Substitutions in a helical minibinder directed against a phage XkdN-like protein

The target was a phage XkdN-like protein from Peptostreptococcus, or possibly one domain of it: MSLIDNLMKIDAGLVKKNEGTLKMKLKRIGQVMEFKCVEVDSERATQLDEDALNMSMSGSIEVSTFDTKIKMILLGCKDLRDEGLQTHFGCQTPKDLIKKLMTKEEIGKLADFISELGGLAENTEDELEEIKN

The starting design was a 65-residue minibinder: NNDMSDDELKKYVERMLKELEKAFDKVFKKYEESGGDDKIALFMLLRAIARRQRYYREILEELEQ

Here is the predicted structure of the unmutated complex.
Amino acid sequence: MSLIDNLMKIDAGLVKKNEGTLKMKLKRIGQVMEFKCVEVDSERATQLDEDALNMSMSGSIEVSTFDTKIKMILLGCKDLRDEGLQTHFGCQTPKDLIKKLMTKEEIGKLADFISELGGLAENTEDELEEIKN
Amino acid sequence: NNDMSDDELKKYVERMLKELEKAFDKVFKKYEESGGDDKIALFMLLRAIARRQRYYREILEELEQ
């Protein structure tokens, strides 16, 4: 039976993005929190990083893995976009909320968890070789 | 349709490409040195920089026709 034949049997409504929950104790809060996450489309995330590439006043392009991680978190963990939480903690943006609640290490762990749900590390060596050409 | 405007655009594009190359080299060095913690984020930055380089290279090619 061909791949086409096998796939045609699959109900299209059963195809879902990967989901997961990360349980992590937040040092600043002293409690374990549950982060419900969904995989992130890497092309969408890359487009947002591309749109942020701007020259500074000095004429150089400044890039930040921190900002990439924040974008990944906000795309993959919608609870952290909640405006009620921003108001409650006195924050003006979702980025400020995340920075207030979480350490750098915790932000990195959450961003990595979300990235792994989507398999973002697969084929990076092949793609980098294509990019360099 | 001012020749100075086309010349200014070309100079801007050439400057952007130069700065994008510097940014790519810095991020790529960090990517090669990474033990894993930032590797996905560094890769995503490399992809983004490369796409903006392609965008500006296409503009430069059009200006040089």

The binder's first helix lay against target Met55 and Ile61 and reached Leu128, Ile131 and Lys132. Its second helix crossed a mixed surface, with nonpolar target residues such as Leu53, Val63, Met72 and Leu120 among charged ones such as Asp49, Glu50, Lys69 and Glu127. All structures and effects described here were computed and may not reflect real binding. Each variant was built on the current lead, initially the starting design, and every substitution was in the binder.

1. When methionine 16 to valine, arginine 47 to threonine and arginine 51 to leucine were introduced, predicted binding declined sharply, and the binder could not be placed reliably. Met16 had touched target Met55, while Arg47 and Arg51 had formed salt bridges with target Glu127 and Glu43. Neither neutral replacement could sustain such a bridge.

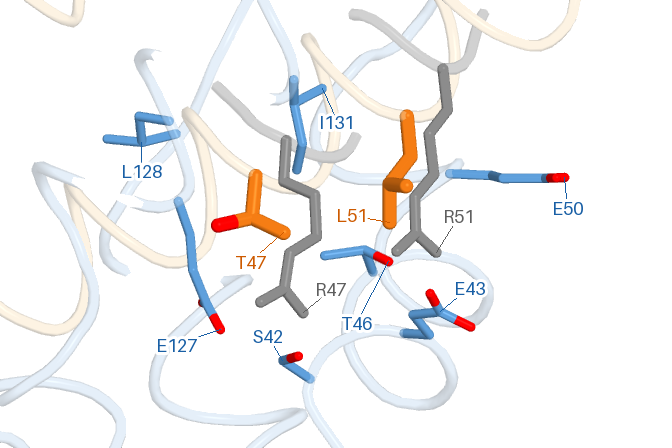
Arginine 47 to threonine and arginine 51 to leucine near target Glu43, Thr46 and Glu127, with old side chains gray, new ones orange and target residues blue. The close-ups each come from a single predicted structure, whose polar contacts are dashed; the description keeps to bonds found in a majority of the models.

2. Relative to the current lead, tyrosine 12 to lysine, alanine 23 to leucine and methionine 44 to lysine greatly weakened the modelled association, leaving its geometry uncertain. The original residues had rested on target Met55, on Ile61, and among Ala45, Thr68 and Met72, respectively. Disturbing all these largely nonpolar contacts together may have been too costly.

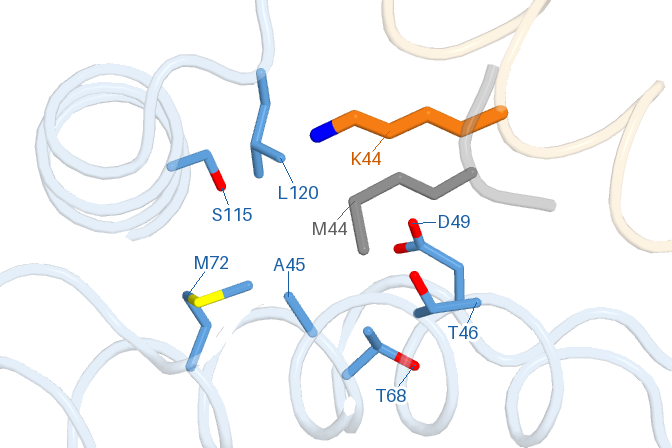
Methionine 44 to lysine beside target Ala45, Asp49, Thr68 and Met72.

3. For the variant with aspartate 38 to threonine, isoleucine 40 to methionine and arginine 47 to leucine, expected binding deteriorated markedly. No dependable complex emerged. The charges pairing Asp38 with target Lys69 and Arg47 with target Glu127 were removed, and a more flexible side chain replaced Ile40 against target Ser115, Leu120 and Ala121.

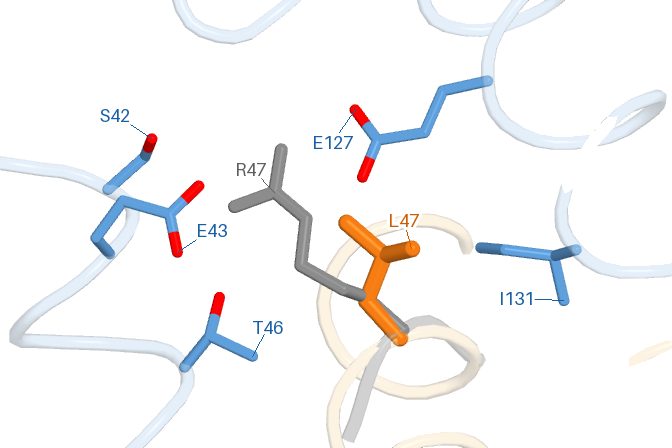
Arginine 47 to leucine, overlaid on the earlier pose, near target Ser42, Thr46 and Glu127.

4. Carrying leucine 20 to phenylalanine, alanine 50 to phenylalanine and arginine 51 to tyrosine, the binder was predicted to bind far less readily, in no well-defined position. Leu20 had met target Ile61, and Arg51 had paired with target Glu43. Ala50 already touched target Ile131 with only a methyl group, so a ring there may have lacked room.

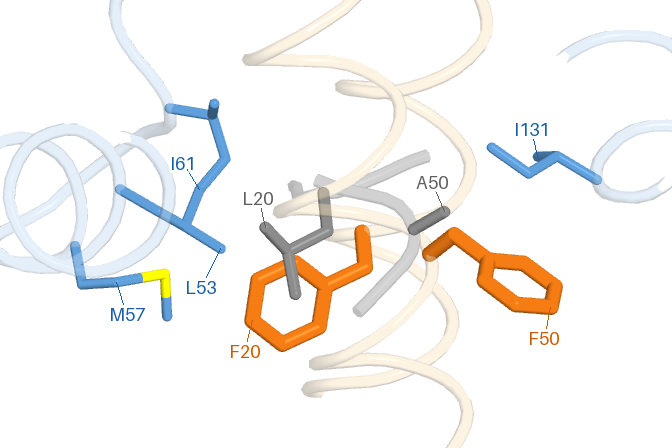
Leucine 20 to phenylalanine and alanine 50 to phenylalanine with target Leu53, Ile61 and Ile131.

5. When isoleucine 40 to phenylalanine, leucine 42 to alanine and leucine 45 to glutamate were introduced, computed binding fell steeply and the docking became unreliable. Both leucines had contacted target Thr65, and Leu45 also target Val63, a poor neighbour for a carboxylate. The ring at position 40 may also have crowded target Leu120 and Ala121.

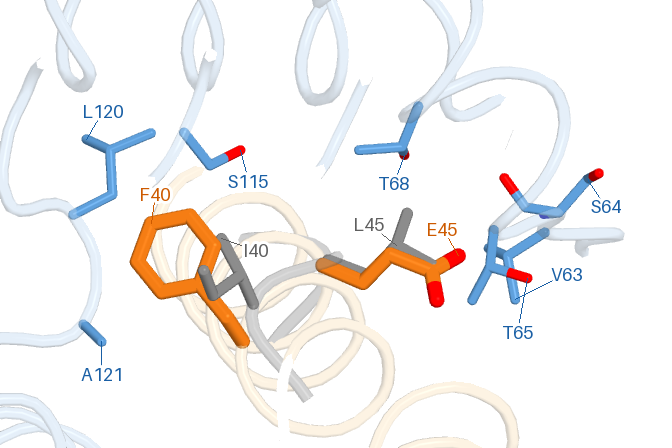
Isoleucine 40 to phenylalanine and leucine 45 to glutamate, overlaid on the earlier pose, near target Val63, Thr65 and Leu120.

6. Relative to the current lead, phenylalanine 43 to glutamine, alanine 48 to valine and arginine 52 to lysine severely weakened the predicted association. The arrangement was unresolved. Phe43 had covered target Thr124, Glu127 and Leu128, Ala48 had sat against target Asp49 and Glu50, and Arg52 had hydrogen-bonded to the latter's backbone. Lost aromatic surface and added bulk at position 48 were both plausible causes.

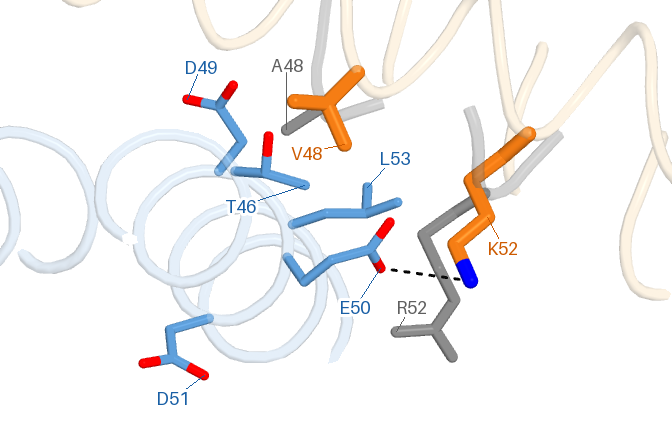
Arginine 52 to lysine and alanine 48 to valine near target Asp49, Glu50 and Leu53.

7. For leucine 20 to phenylalanine, isoleucine 40 to arginine and leucine 42 to asparagine, modelled binding was much poorer, without a credible placement. Besides altering the contact with target Ile61, the variant put polar groups where aliphatic side chains had met target Leu120, Ala121 and Thr65. Such groups are costly to bury without a partner.

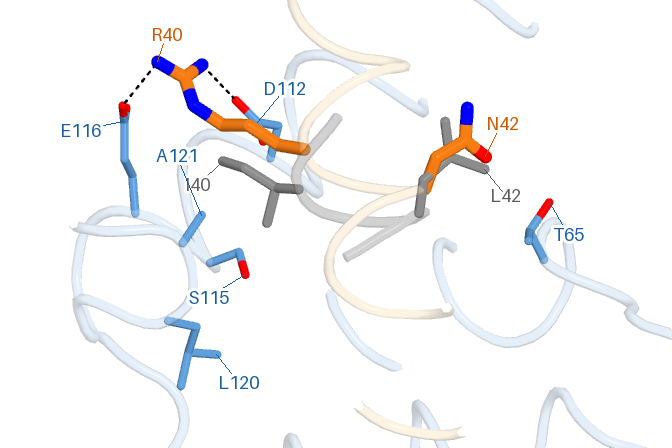
Isoleucine 40 to arginine and leucine 42 to asparagine near target Thr65, Asp112 and Leu120.

8. With serine 5 to threonine, phenylalanine 28 to leucine and glutamate 32 to glutamine, the binder was predicted to bind more readily. Leu28 kept the contact with target Lys132 and added target Leu128, perhaps because a branched aliphatic side chain fitted better there. Gln32 only grazed target Lys132, and position 5 had no lasting target contact before or after. Although none was tested alone, all three substitutions were carried forward in what became the current lead.

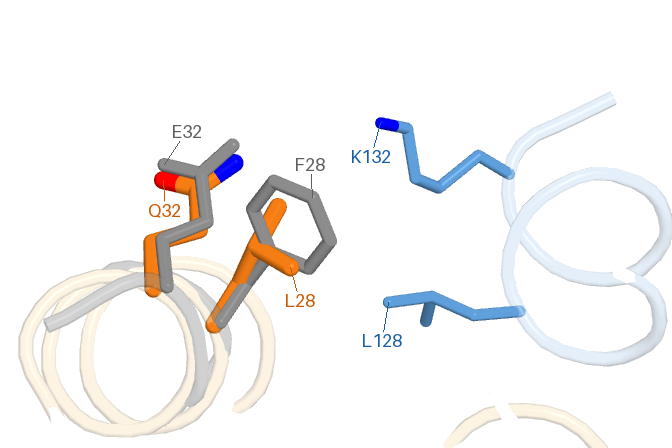
Phenylalanine 28 to leucine and glutamate 32 to glutamine beside target Leu128 and Lys132.

9. When aspartate 37 to serine, isoleucine 40 to arginine and alanine 41 to serine were introduced, expected binding dropped greatly and no trustworthy complex remained. Asp37 had lacked a consistent partner, and Ala41 had touched target Thr65, Thr68 and Lys69. Ile40 had lain against target Asp112, Ser115 and Ala121, where arginine may have been too long despite the nearby acid.

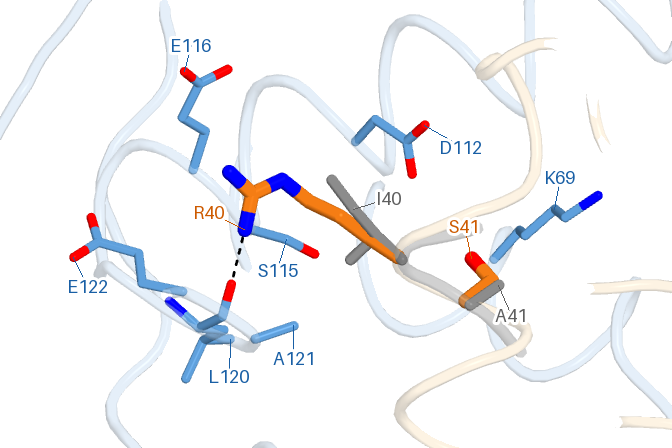
Isoleucine 40 to arginine and alanine 41 to serine near target Lys69, Asp112 and Ser115.

10. Relative to the current lead, aspartate 38 to proline, isoleucine 40 to arginine and methionine 44 to arginine substantially weakened the computed association, leaving the binder's position in doubt. Proline could not maintain the salt bridge to target Lys69. Ile40 was again replaced, and so was Met44, the contact with target Ala45, Thr68 and Met72. Their separate effects could not be distinguished.

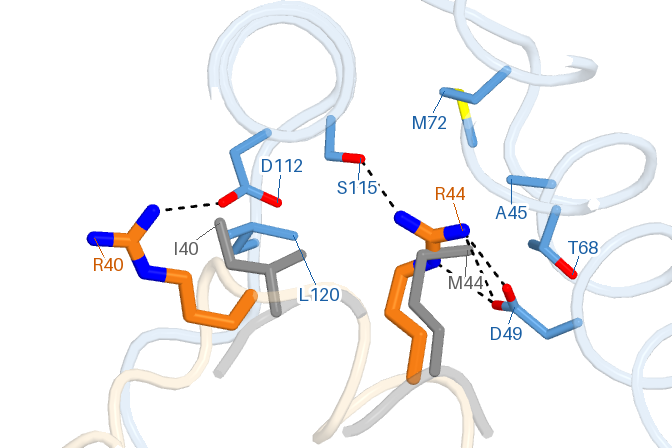
Methionine 44 to arginine and isoleucine 40 to arginine near target Asp49, Met72 and Asp112.

11. For leucine 20 to tyrosine, alanine 41 to serine and methionine 44 to arginine, predicted binding improved greatly. Arg44 gave up the contacts with target Thr68 and Met72, but formed a salt bridge with target Asp49, hydrogen-bonded to the backbone of target Ala45 and lay against target Leu120. Ser41 left target Thr65 and Thr68, stayed by Lys69 and hydrogen-bonded to target Asp112 through both side chain and backbone. Tyr20 retained target Ile61, while binder Val27 gained target Val63 and binder Arg15 lost target Met55.

Well-partnered polar groups plausibly explained the gain, although no substitution was isolated. Ser41 and Arg44 had each appeared in a poor variant alongside Arg40, suggesting that those results owed more to their companion substitutions. This variant became the current lead.

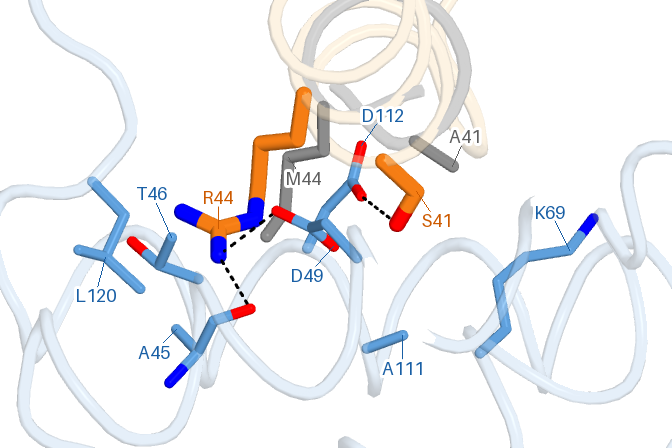
Methionine 44 to arginine and alanine 41 to serine with target Ala45, Asp49, Lys69 and Asp112.

12. Bearing aspartate 38 to tyrosine, arginine 44 to leucine and alanine 48 to asparagine, the binder was expected to bind much less readily, and its placement was unclear. The salt bridges to target Lys69 and Asp49 were no longer possible, and a larger side chain replaced Ala48 directly against target Asp49.

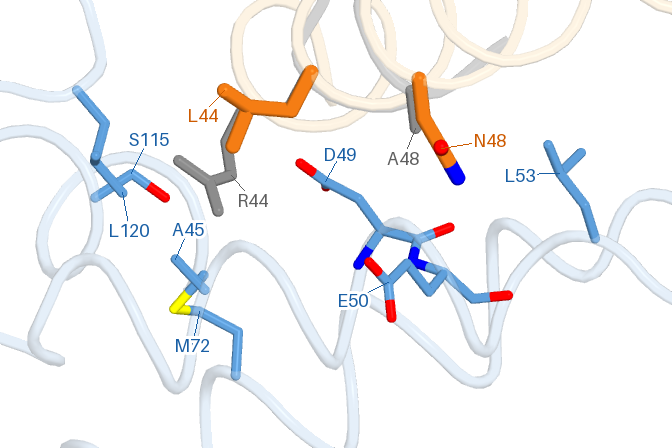
Arginine 44 to leucine and alanine 48 to asparagine near target Ala45, Asp49 and Leu120.

13. When isoleucine 40 to glutamate, leucine 42 to phenylalanine and arginine 44 to histidine were introduced, modelled binding declined heavily, with no reliable geometry. Ile40 had adjoined target Asp112 and Glu116, which would be expected to repel glutamate. Histidine, shorter and mostly neutral, was probably a poor partner for target Asp49, and Phe42 added bulk where leucine had met target Thr65.

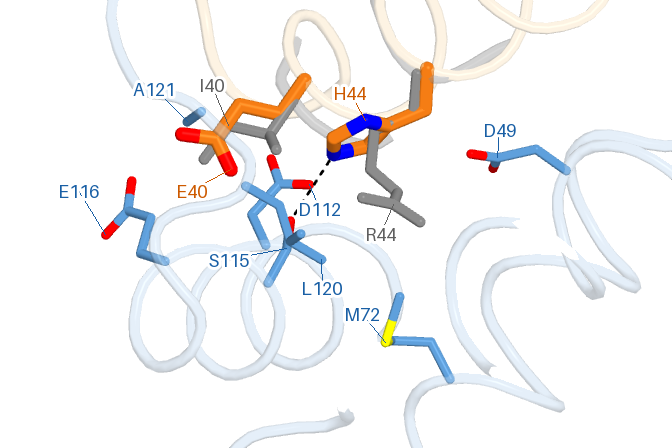
Isoleucine 40 to glutamate and arginine 44 to histidine near target Asp49, Asp112 and Glu116.

14. Relative to the current lead, glutamate 19 to aspartate, alanine 48 to glutamine and alanine 50 to serine greatly weakened the predicted association. Gln48 kept target Asp49, reached Leu53 and hydrogen-bonded to target Glu50, while Ser50 still touched target Ile131. However, the binder shifted: position 19 left target Gly59 and Ser60 and only brushed Met57, and the first helix lost target Met55 and Ile61. The new contacts apparently did not compensate.

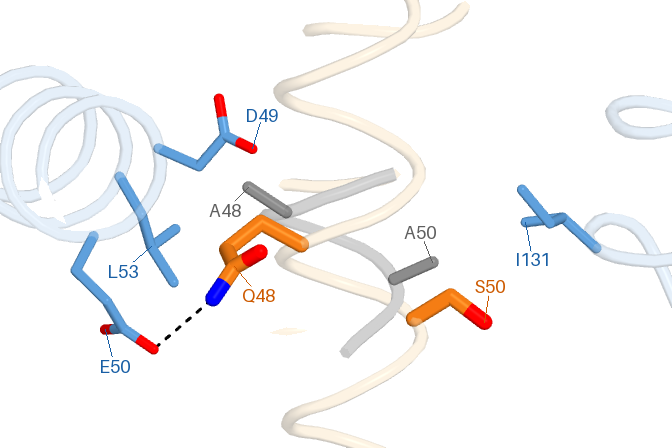
Alanine 48 to glutamine and alanine 50 to serine with target Asp49, Glu50 and Ile131.

15. For glutamate 19 to threonine, tyrosine 20 to isoleucine and tyrosine 31 to leucine, computed binding deteriorated considerably. Thr19 moved from target Gly59 and Ser60 to Met57, and Ile20 lost target Ile61, scarcely reaching Met57. Leu31 kept target Leu128 but lacked the hydroxyl that had bonded to target Glu125. Binder Met16 and Ala23 also lost their partners, suggesting a poorly seated first helix despite a new salt bridge between binder Lys30 and target Glu62.

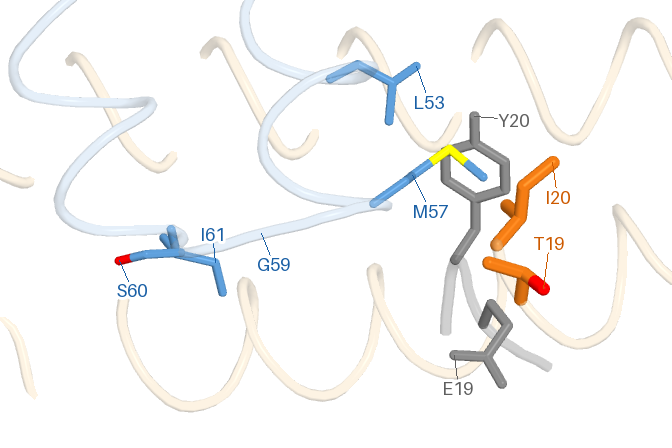
Glutamate 19 to threonine and tyrosine 20 to isoleucine near target Met57, Ser60 and Ile61.

16. With phenylalanine 24 to proline, arginine 44 to tyrosine and arginine 51 to lysine, the binder was predicted to bind far less readily and could not be docked convincingly. Proline removed the ring that had met target Ile131 and Lys132 and probably distorted the first helix. Tyrosine offered target Asp49 no countercharge, whereas lysine preserved the charge with which Arg51 had engaged target Glu50.

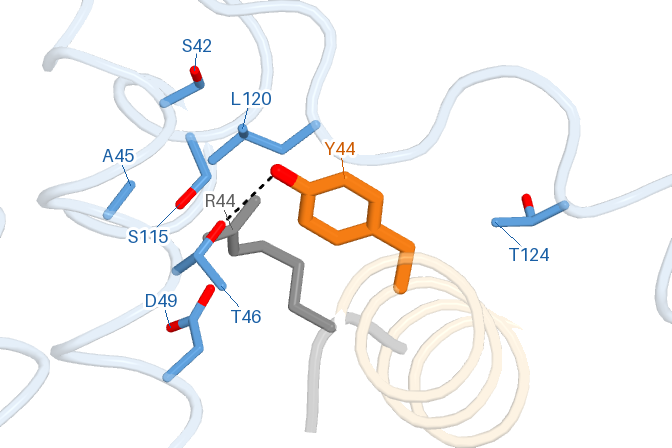
Arginine 44 to tyrosine beside target Ala45, Asp49 and Leu120.

17. When alanine 23 to arginine, arginine 44 to glutamate and alanine 48 to leucine were introduced, expected binding fell drastically, leaving the complex ill-defined. Glu44 reversed the charge facing target Asp49, probably turning attraction into repulsion. The alanines had sat against target Ile61 and Asp49, where larger side chains may not have fitted.

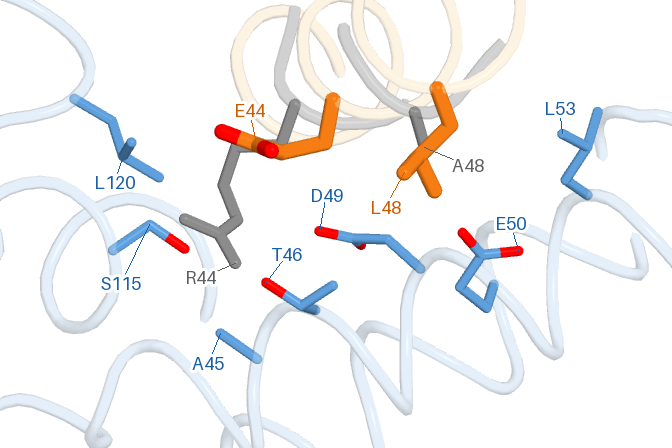
Arginine 44 to glutamate and alanine 48 to leucine near target Asp49, Glu50 and Leu53.

18. Relative to the current lead, tyrosine 31 to serine, isoleucine 49 to alanine and arginine 52 to asparagine markedly weakened the modelled association. Ser31 lost target Glu125 and Leu128, and Ala49 hardly reached target Leu53. Asn52 hydrogen-bonded to target Glu50 but gave up the salt bridge and the contact with target Leu53. The shorter side chains apparently left gaps that new first-helix contacts did not offset.

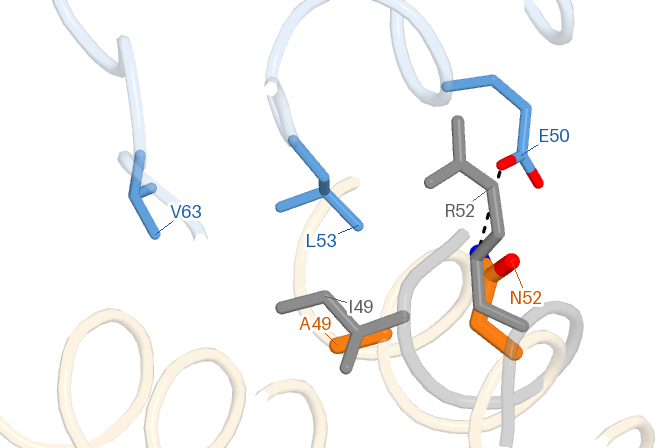
Arginine 52 to asparagine and isoleucine 49 to alanine near target Glu50, Leu53 and Val63.

The best design overall was variant 11, which retained the substitutions of variant 8. It had a confidently modelled interface and was predicted to bind far better than the starting design.

Its sequence was: NNDMTDDELKKYVERMLKEYEKAFDKVLKKYQESGGDDKISLFRLLRAIARRQRYYREILEELEQ

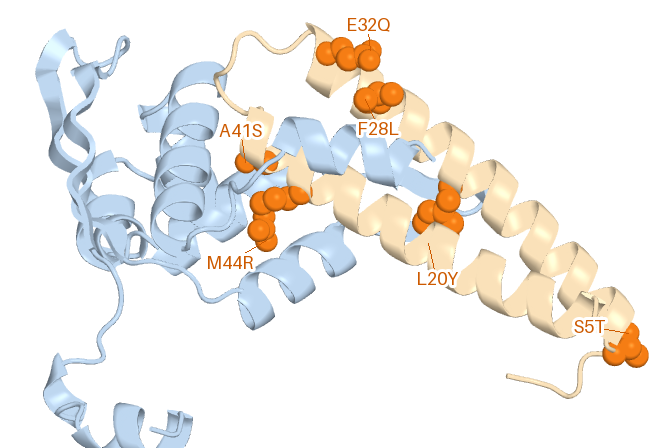
The final complex, with the target pale blue, the binder pale orange and side chains differing from the start as orange spheres.

Because substitutions were tested in groups, the preferences at individual positions remained inferences. On the second helix, the predictions favored arginine at binder position 44 for target Asp49, serine at 41 for target Asp112, and arginines at 47, 51 and 52 for target Glu127 and Glu50. In the preceding loop, they favored Asp38 opposite target Lys69. Nonpolar side chains completed this face: binder Ile40 by target Ala121, Leu42 and Leu45 by target Thr65, Phe43 by target Leu128, and Ile49 by target Leu53.

On the first helix, the predictions favored keeping binder Met16 on target Met55, Glu19 by target Ser60, and Tyr20 on target Ile61, with Phe24, Leu28 and Tyr31 covering the target surface from Glu125 to Lys132. They weighed against enlarging the alanines at binder positions 23, 48 and 50, replacing Ile40, removing partnered charges, placing proline within a helix, or setting acidic side chains against the target's carboxylates.